Q: The target is a DUF4065 domain-containing protein from Methanobrevibacter, with this sequence: MSFKLSAKDFVLLLLNSDNQKPIKGNLFIQKEMFLIVEEVWPELKEELQFKAYDYGPYSHVLVNILKELCKDFLVNFEDSEGNIYSITKQGQMYLEDIEFPEGIEKKVNNLKVGSNKLGYKGLLRYVYFSYPEFTINSKIKDEVLGE

The starting design is a 70-residue minibinder: MKYSKEELRKILRLIFASLFVLIFPGGASSGDGDDDDWRKEYIESKRERNKKVYGDDEIVDEVVDEFLSQ

Structure prediction before any mutation:
């Protein structure tokens, strides 16, 4: 594999997917990126350093990446009704220069559409049952997994 | 584990139903005939992980085989 792809590249791809539908919620985008790491592009694991936190897998590196993308005008952030992330035109232009391996763009698009279809509760249940090693510090584990 | 066999079936069915949504969201039948082998291989790849996670090989095999047969 000779593709040199970063977490920044995948954040932009995710936000550009599904007709650029904005992503609402820091925890939602965290879980989507977690699944990209575990299901789509495992090479991001070293960069993003997801750890078990009080609401499941979480990456502080991703928080910083999102801030940098906003600072560089590649991502738009709005917090009026939650933390809403969307790609800008500059972000789309940046993404045009990036080559993804065959099938990766489709997988990320499907993950975004499917995540919205499951909703946050459904997505969280999938993550918790599929990756229990990331639930050891969760404050809501019993509620998510059922009693 | 601390799950009964019935609880484990429900959990595994939830996992694979959710996985199916994540890789073939609504309207995904446009994935066409070649996707059938890719779909089966992807579902198959989750067999060993779920055996490691849940420890009940027989129930895991049951549910995986259920989803492989559609």
């Amino acid at each position: 594999m000779s593709f040199k792809l970063s977490a920044k590249d995948f954040v932009l791809l995710l936000l550009n997917s599904d007709n650029q539908k904005p992503i609402k919620g820091n925890l939602f985008i965290q879980k989507e990126m977690f699944l990209i790491v575990e299901e789509v592009w495992p090479e991001l694991k070293e960069e993003l350093q997801f750890k078990a936190y009080d609401y499941g897998p979480y990456s502080h590196v991703l928080v910083n990446i999102l801030k940098e993308l906003c600072k560089d005008f590649l991502v738009n952030f709005e917090d009026s009704e939650g933390n809403i992330y969307s790609i800008t035109k500059q972000g789309q232009m940046y993404l045009e220069d990036i080559e993804f391996p065959e099938g990766i763009e489709k997988k990320v698009n499907n993950l975004k559409v499917g995540s919205n279809k499951l909703g946050y509760k459904g997505l969280l249940r999938y993550v918790y049952f599929s990756y229990p090693e990331f639930t050891i510090n969760s404050k809501i584990k019993d509620e998510v997994l059922g009693e | 584990m601390k799950y009964s066999k019935e609880e484990l079936r429900k959990i595994l069915r939830l996992i694979f139903a959710s996985l199916f949504v994540l890789i073939f969201p609504g309207g995904a039948s446009s994935g066409d005939g070649d996707d059938d082998d890719w779909r089966k291989e992807y579902i198959e790849s989750k067999r060993e992980r779920n055996k490691k996670v849940y420890g009940d090989d027989e129930i895991v095999d049951e549910v995986v085989d259920e989803f492989l047969s559609q």

A: All structures and binding effects discussed here are predictions, and none is measured.

Q: Does Y42N+K46H tend to improve or spoil binding to the target?

A: It tends to improve predicted binding. In the binder's second helix, Tyr42 and Lys46 both engage target Glu39, by a hydrogen bond and a salt bridge respectively. Asn42 only grazes that glutamate, but His46 hydrogen-bonds to both it and target Tyr126. Linking the two may explain the gain, although neither replacement is tested alone. This candidate becomes the parent sequence, the basis for further edits.

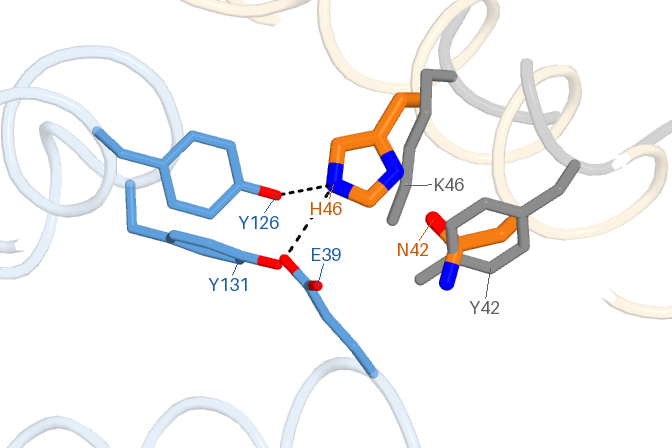
K46H and Y42N near target Glu39, Tyr126 and Tyr131, with old side chains gray, new ones orange and target residues blue. Each close-up shows one of several predicted models, with close polar atoms joined by dashes; the description keeps to bonds found in a majority of the models.

Q: Does binding get worse or better with S45Y+V53Y?

A: Better, according to the prediction. In the second helix, Ser45 has no lasting contact, whereas the longer Tyr45 reaches target Glu38 with a hydrogen bond. Tyr53 keeps valine's contact with target Pro132 and extends to Glu133. The added reach plausibly outweighs a few packing contacts lost elsewhere, and both replacements join the parent sequence.

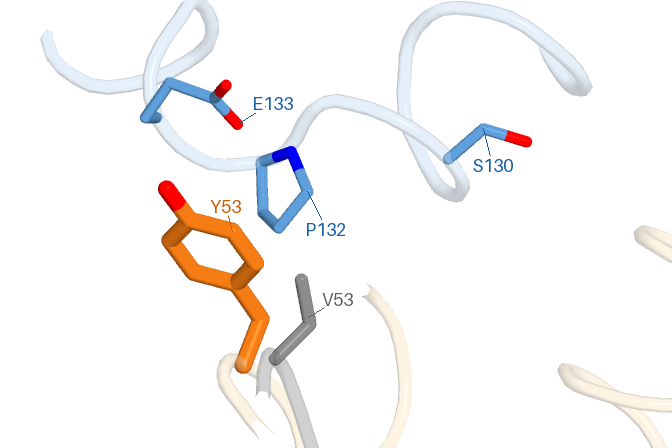
V53Y beside target Ser130, Pro132 and Glu133.

Q: Does L22T+Y53K make the binder stick better?

A: No, predicted binding is far worse. Leu22, in the first helix, nestles against target Gly114, Ser115, Leu118 and Tyr126, while binder Tyr53 rests on target Pro132 and Glu133. The candidate has no reliable bound structure, so blaming the loss of a hydrophobic side chain and an aromatic ring is only an inference.

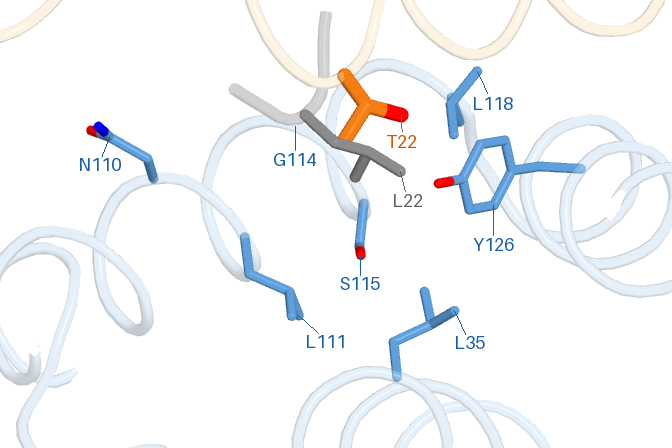
L22T among target Gly114, Ser115, Leu118 and Tyr126.

Q: Is L14I+L22F better, worse or the same as the parent sequence?

A: Much worse, as modelled. In the first helix, Ile14 keeps leucine's contact with target Arg125 and adds Phe129, while Phe22 adds target Leu111 to its neighbours. However, binder Leu19 loses target Tyr126, and binder Tyr45 loses its hydrogen bond to target Glu38. The bulkier ring may unsettle the fit elsewhere.

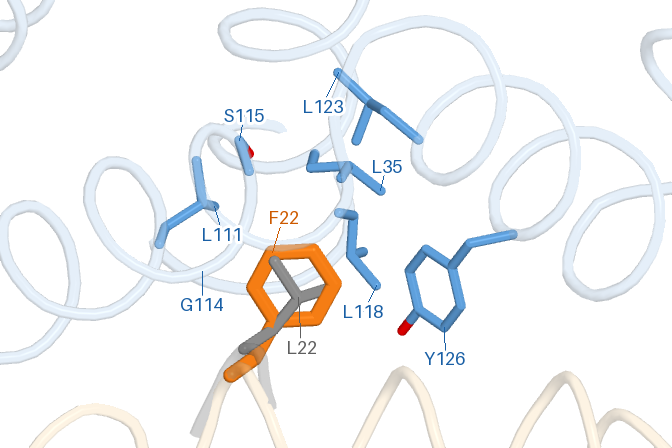
L22F among target Leu111, Gly114, Ser115, Leu118 and Tyr126.

Q: If S18R+Y53F were adopted, would it be worth keeping?

A: No, computed binding declines sharply. The small Ser18, in the first helix, lies against target Leu118 and Tyr126. Arg18 adds a hydrogen bond to the backbone of target Gly122, but brings a positive charge near target Arg125. Phe53 retains target Pro132 and loses Glu133. Repulsion is a plausible cause, though either replacement could contribute.

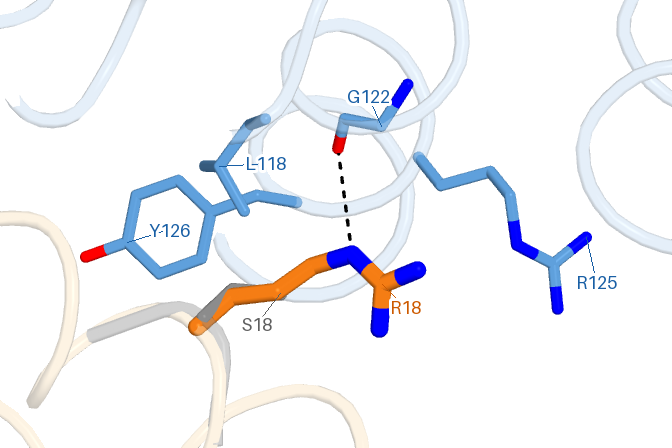
S18R near target Leu118, Gly122, Arg125 and Tyr126.

Q: How would M1D+R49Q change the interaction with the target?

A: It is predicted to weaken it greatly. Binder position 1 makes no consistent contact either way. Arg49, in the second helix, forms a salt bridge with target Glu133, leans on Tyr131 and hydrogen-bonds to the Ser130 backbone. The shorter, neutral Gln49 does none of this, which probably explains the decline. Binder Tyr53 gains a hydrogen bond to target Glu133, but binder Tyr45 loses its own to target Glu38.

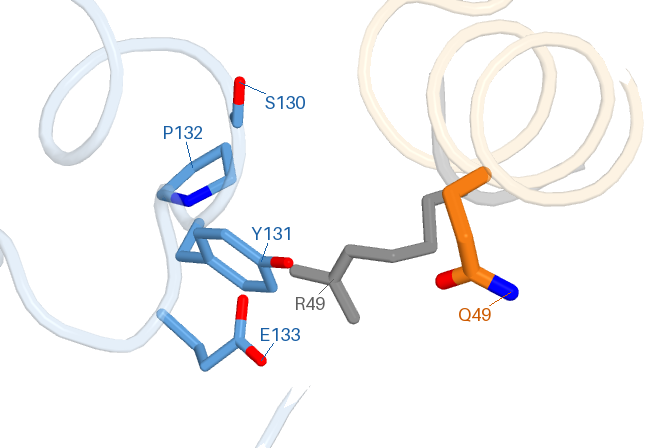
R49Q beside target Ser130, Tyr131, Pro132 and Glu133.

Q: Does L22T+P25N tend to help or spoil binding?

A: It spoils predicted binding badly. Of Leu22's target partners, Thr22 keeps only Gly114. In the loop after the first helix, Asn25 preserves proline's contacts, touches target Gly114 and adds a hydrogen bond to the backbone of target Asn110. These additions apparently cannot offset the lost leucine packing, and removing proline may also loosen the loop.

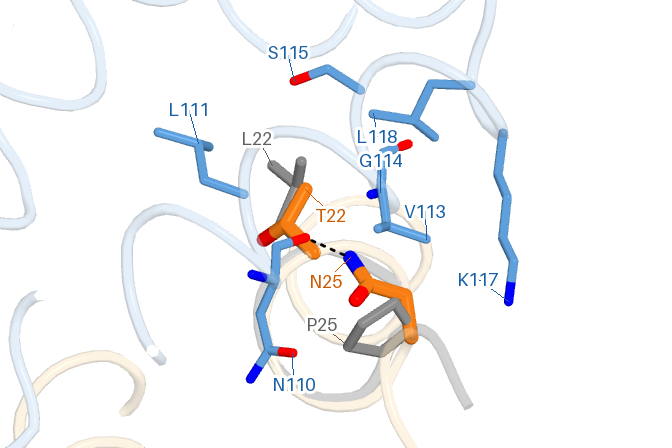
P25N and L22T near target Asn110, Val113, Gly114, Lys117 and Leu118.

Q: Is binding worse or better with I11V+R49Q?

A: Far worse, by prediction. In the first helix, Val11 still touches target Phe129, as Ile11 does. Gln49 again gives up all of arginine's contacts, and binder Tyr45 again loses target Glu38. The same result with a different companion replacement strengthens the suspicion that Arg49 matters.

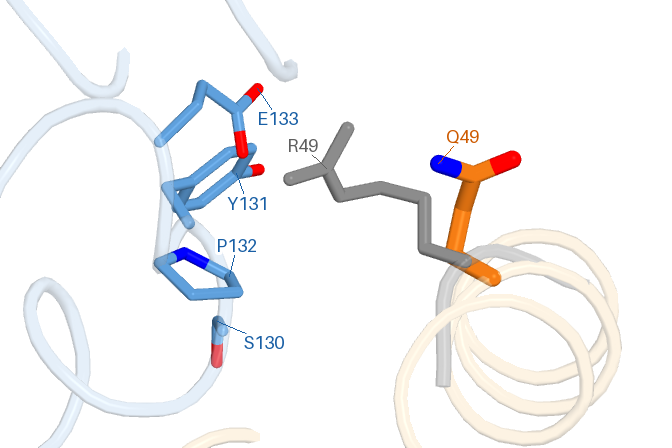
R49Q with target Ser130, Tyr131, Pro132 and Glu133.

Q: Does L14W+L19V give the binder a better grip?

A: No, modelled binding gets much worse. Trp14 spreads from target Arg125 to Gly122 and Phe129, and Val19, also in the first helix, keeps leucine's contact with target Tyr126. Binder Tyr45 switches its hydrogen bond from target Glu38 to Tyr131. These contacts do not readily explain so large a drop.

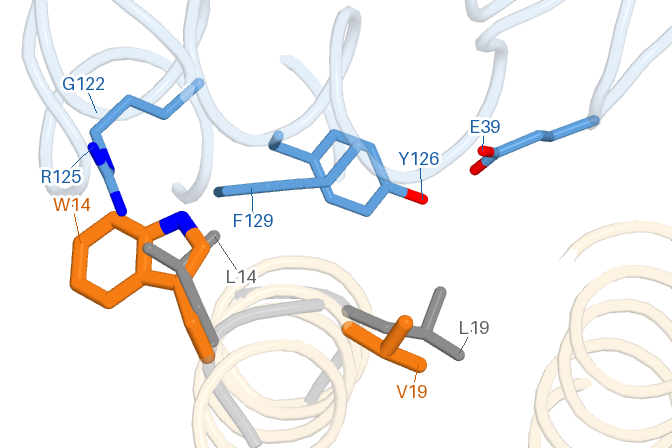
L14W and L19V near target Gly122, Arg125, Tyr126 and Phe129.

Q: Against the parent sequence, is I11V+V21W better, worse or the same?

A: It is predicted to be far worse. Val21, in the first helix, fits against target Gly114, Lys117 and Leu118, but Trp21 touches only Lys117, suggesting it is too large to settle there. Binder Asp32 also loses its salt bridge to target Lys106. Val11 stays on target Phe129, though it may share responsibility.

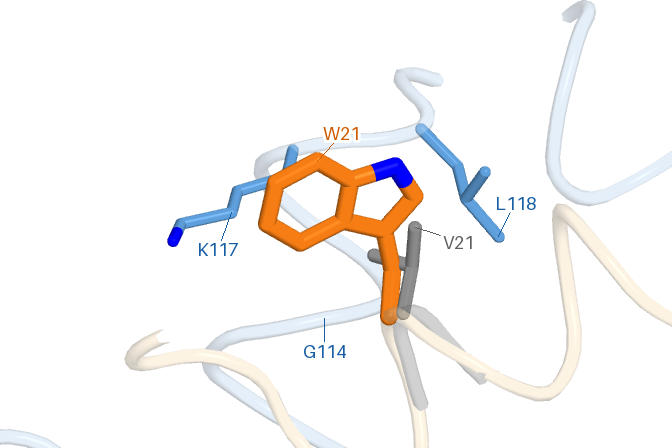
V21W beside target Gly114, Lys117 and Leu118.

Q: Would L14N+L22A be worth keeping for binding purposes?

A: No, expected binding falls steeply, and no dependable arrangement of the complex emerges. Polar Asn14 replaces the leucine lying along target Arg125, while Ala22 is probably too short to cover target Leu118 and Tyr126. The first helix presumably loses too much hydrophobic surface.

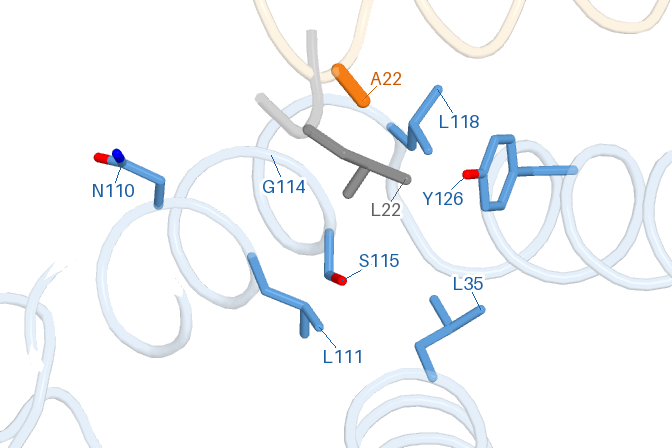
L22A among target Gly114, Ser115, Leu118 and Tyr126.

Q: What would L22K+Y45F do to the interaction?

A: It would greatly weaken the predicted interaction. Lys22 gains a salt bridge with target Glu39 and keeps much of leucine's packing, yet binder Ile11, Ser18 and Val21 lose contacts. Phe45 lacks the hydroxyl that bonds to target Glu38 and merely brushes the surface. Placing a charge in a largely hydrophobic site may cost more than the salt bridge returns.

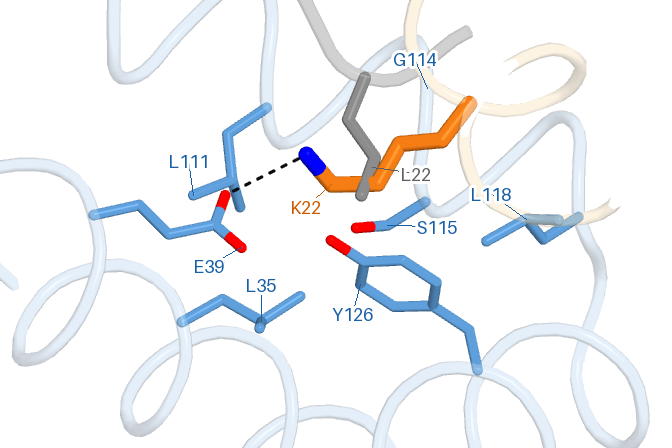
L22K near target Glu39, Gly114, Leu118 and Tyr126.

Q: Does I11L+H46F tend to improve binding or spoil it?

A: It spoils it severely in the prediction. Leu11 maintains the contact with target Phe129. His46 hydrogen-bonds to target Glu39 and Tyr126 and rests against Tyr131, whereas Phe46 has no stable contact. This suggests that the position needs histidine's polar ring nitrogens, which phenylalanine lacks.

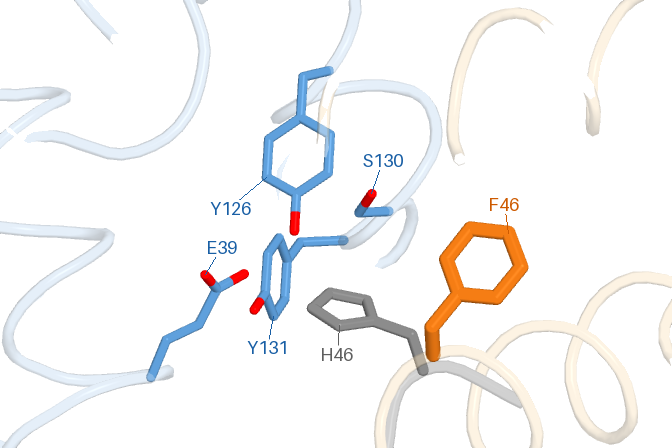
H46F near target Glu39, Tyr126, Ser130 and Tyr131.

Q: Does binding get better or worse with R49H+Y54R?

A: Much worse is the prediction, and the binder cannot be placed with confidence. His49 is shorter than arginine and usually neutral, so it is unlikely to preserve the salt bridge with target Glu133. The other replacement removes Tyr54, which hydrogen-bonds from the second helix to the backbone of target Phe129. Either loss could matter.

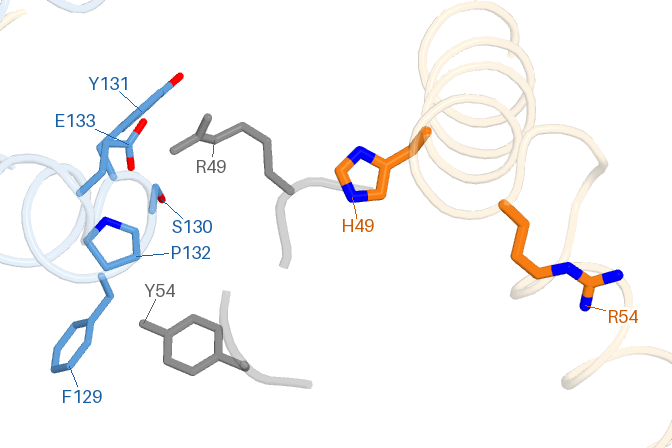
R49H and Y54R, laid onto the parent sequence's pose, near target Phe129, Ser130, Tyr131 and Glu133.

Q: Does L22Y+R49I make the binder hold on better?

A: No, computed binding is far worse, again without a trustworthy bound structure. Tyr22 may crowd the site around target Gly114 and Leu118, and the Ile49 side chain cannot make arginine's polar bonds to target Ser130 and Glu133. Both explanations are inferred from the parent sequence's contacts.

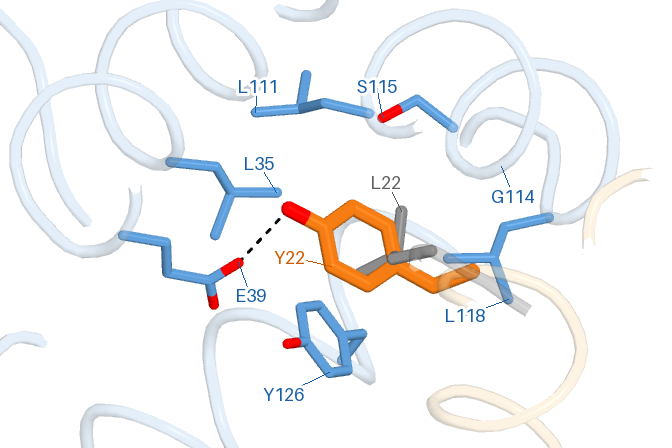
L22Y among target Glu39, Gly114, Leu118 and Tyr126.

Q: Is L14F+A28Y better than the parent sequence, worse or the same?

A: Better, as modelled. Leu14 touches only target Arg125, while Phe14 also meets the aromatic Tyr126 and Phe129. Binder Leu22 and Ile23 gain backbone hydrogen bonds to target Leu111 and Asn110 respectively, although binder Leu19 loses target Tyr126. Position 28, in the binder's loop, has no persistent contact before or after, so Phe14 is the likelier contributor, but an indirect loop effect remains possible. Both replacements enter the parent sequence.

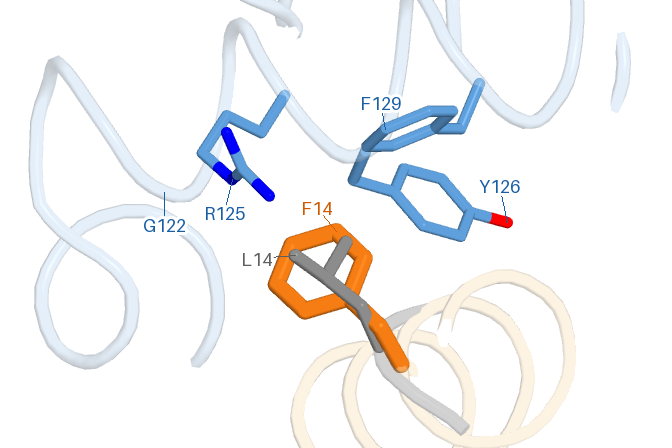
L14F beside target Gly122, Arg125, Tyr126 and Phe129.

Q: If D35E+E48K were adopted, would it deserve to stay?

A: No, predicted binding declines. In the second helix, Asp35 forms a salt bridge with target Lys106. The longer Glu35 still touches that lysine and hydrogen-bonds to target Asn110, but the salt bridge disappears, which may account for the decline. Binder Pro25 also loses packing against target Lys117. Neither Glu48 nor Lys48 engages the target steadily.

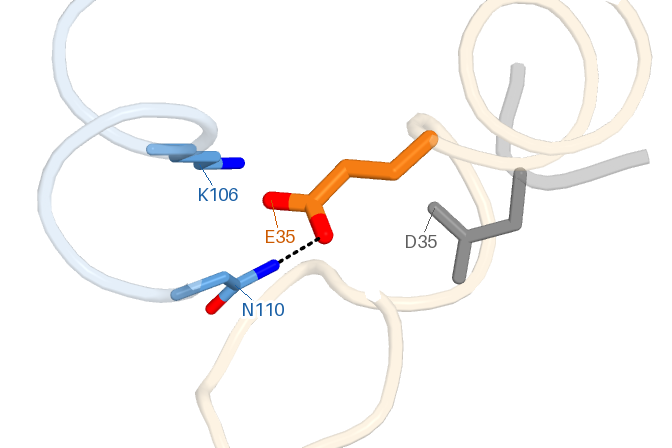
D35E near target Lys106 and Asn110.

Q: How would K10E+D35E alter the interaction?

A: It is expected to weaken it greatly. Position 10, in the first helix, has no regular contact with either side chain, and here Glu35 has none either. Binder Arg39 ends up near the similarly charged target Lys106, while binder Leu22 and Tyr45 lose hydrogen bonds to the target backbone. Losing Asp35 may let the binder shift, though the charge reversal at position 10 could contribute.

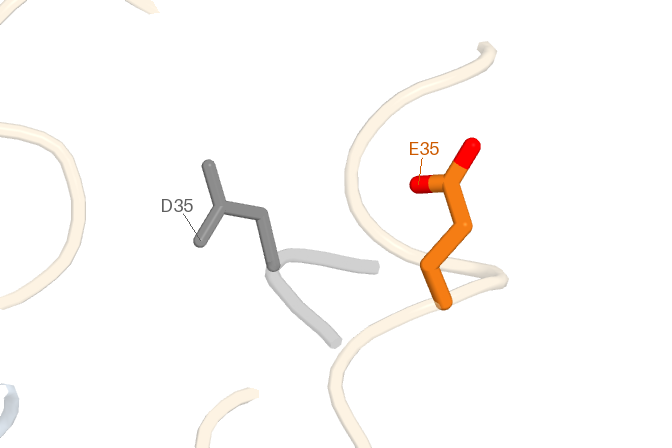
D35E, with the old binder laid onto the new pose and no target residue close enough to be drawn.

Q: Which design comes out best overall?

A: The one carrying Y42N+K46H, S45Y+V53Y and L14F+A28Y. It is predicted to bind far better than the starting design, and its interface is modelled with confidence.

Its sequence is: MKYSKEELRKILRFIFASLFVLIFPGGYSSGDGDDDDWRKENIEYHRERNKKYYGDDEIVDEVVDEFLSQ

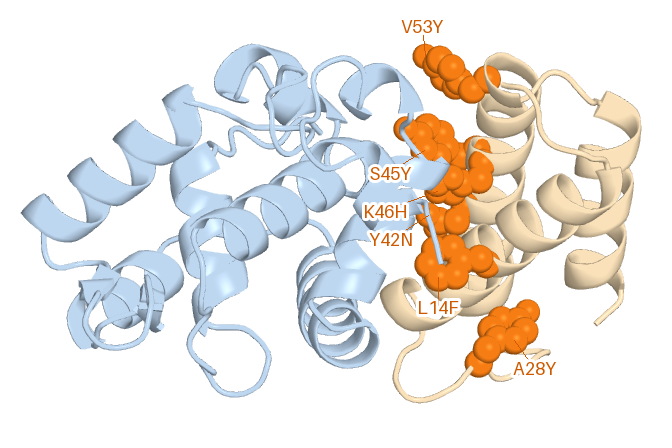
The final complex, with the target pale blue, the binder pale orange and side chains that differ from the start as orange spheres.

Q: What does this target want from a binder?

A: The predictions favor a closely fitted, mostly hydrophobic first helix. Binder Ile11, Phe14 and Ile15 gather around target Phe129, while the compact Ser18 and Val21 join Leu22 around target Leu118. The binder's backbone at positions 22, 23 and 25 adds hydrogen bonds.

On the second helix they favor polar groups with the appropriate reach: Asp35 for target Lys106, Tyr45 for target Glu38, His46 for target Glu39 and Tyr126, and Arg49 for target Ser130 and Glu133. Binder Trp38 and Tyr53 supply aromatic packing, and Tyr54 bonds to the target backbone.

Because the replacements come in pairs, individual effects remain inferences. The most consistent are to keep binder Leu22 and Arg49, since every candidate that changes either is predicted to bind far worse. The predictions also argue against a long, positive side chain at 18, great bulk at 21, glutamate at 35 and a nonpolar ring at 46.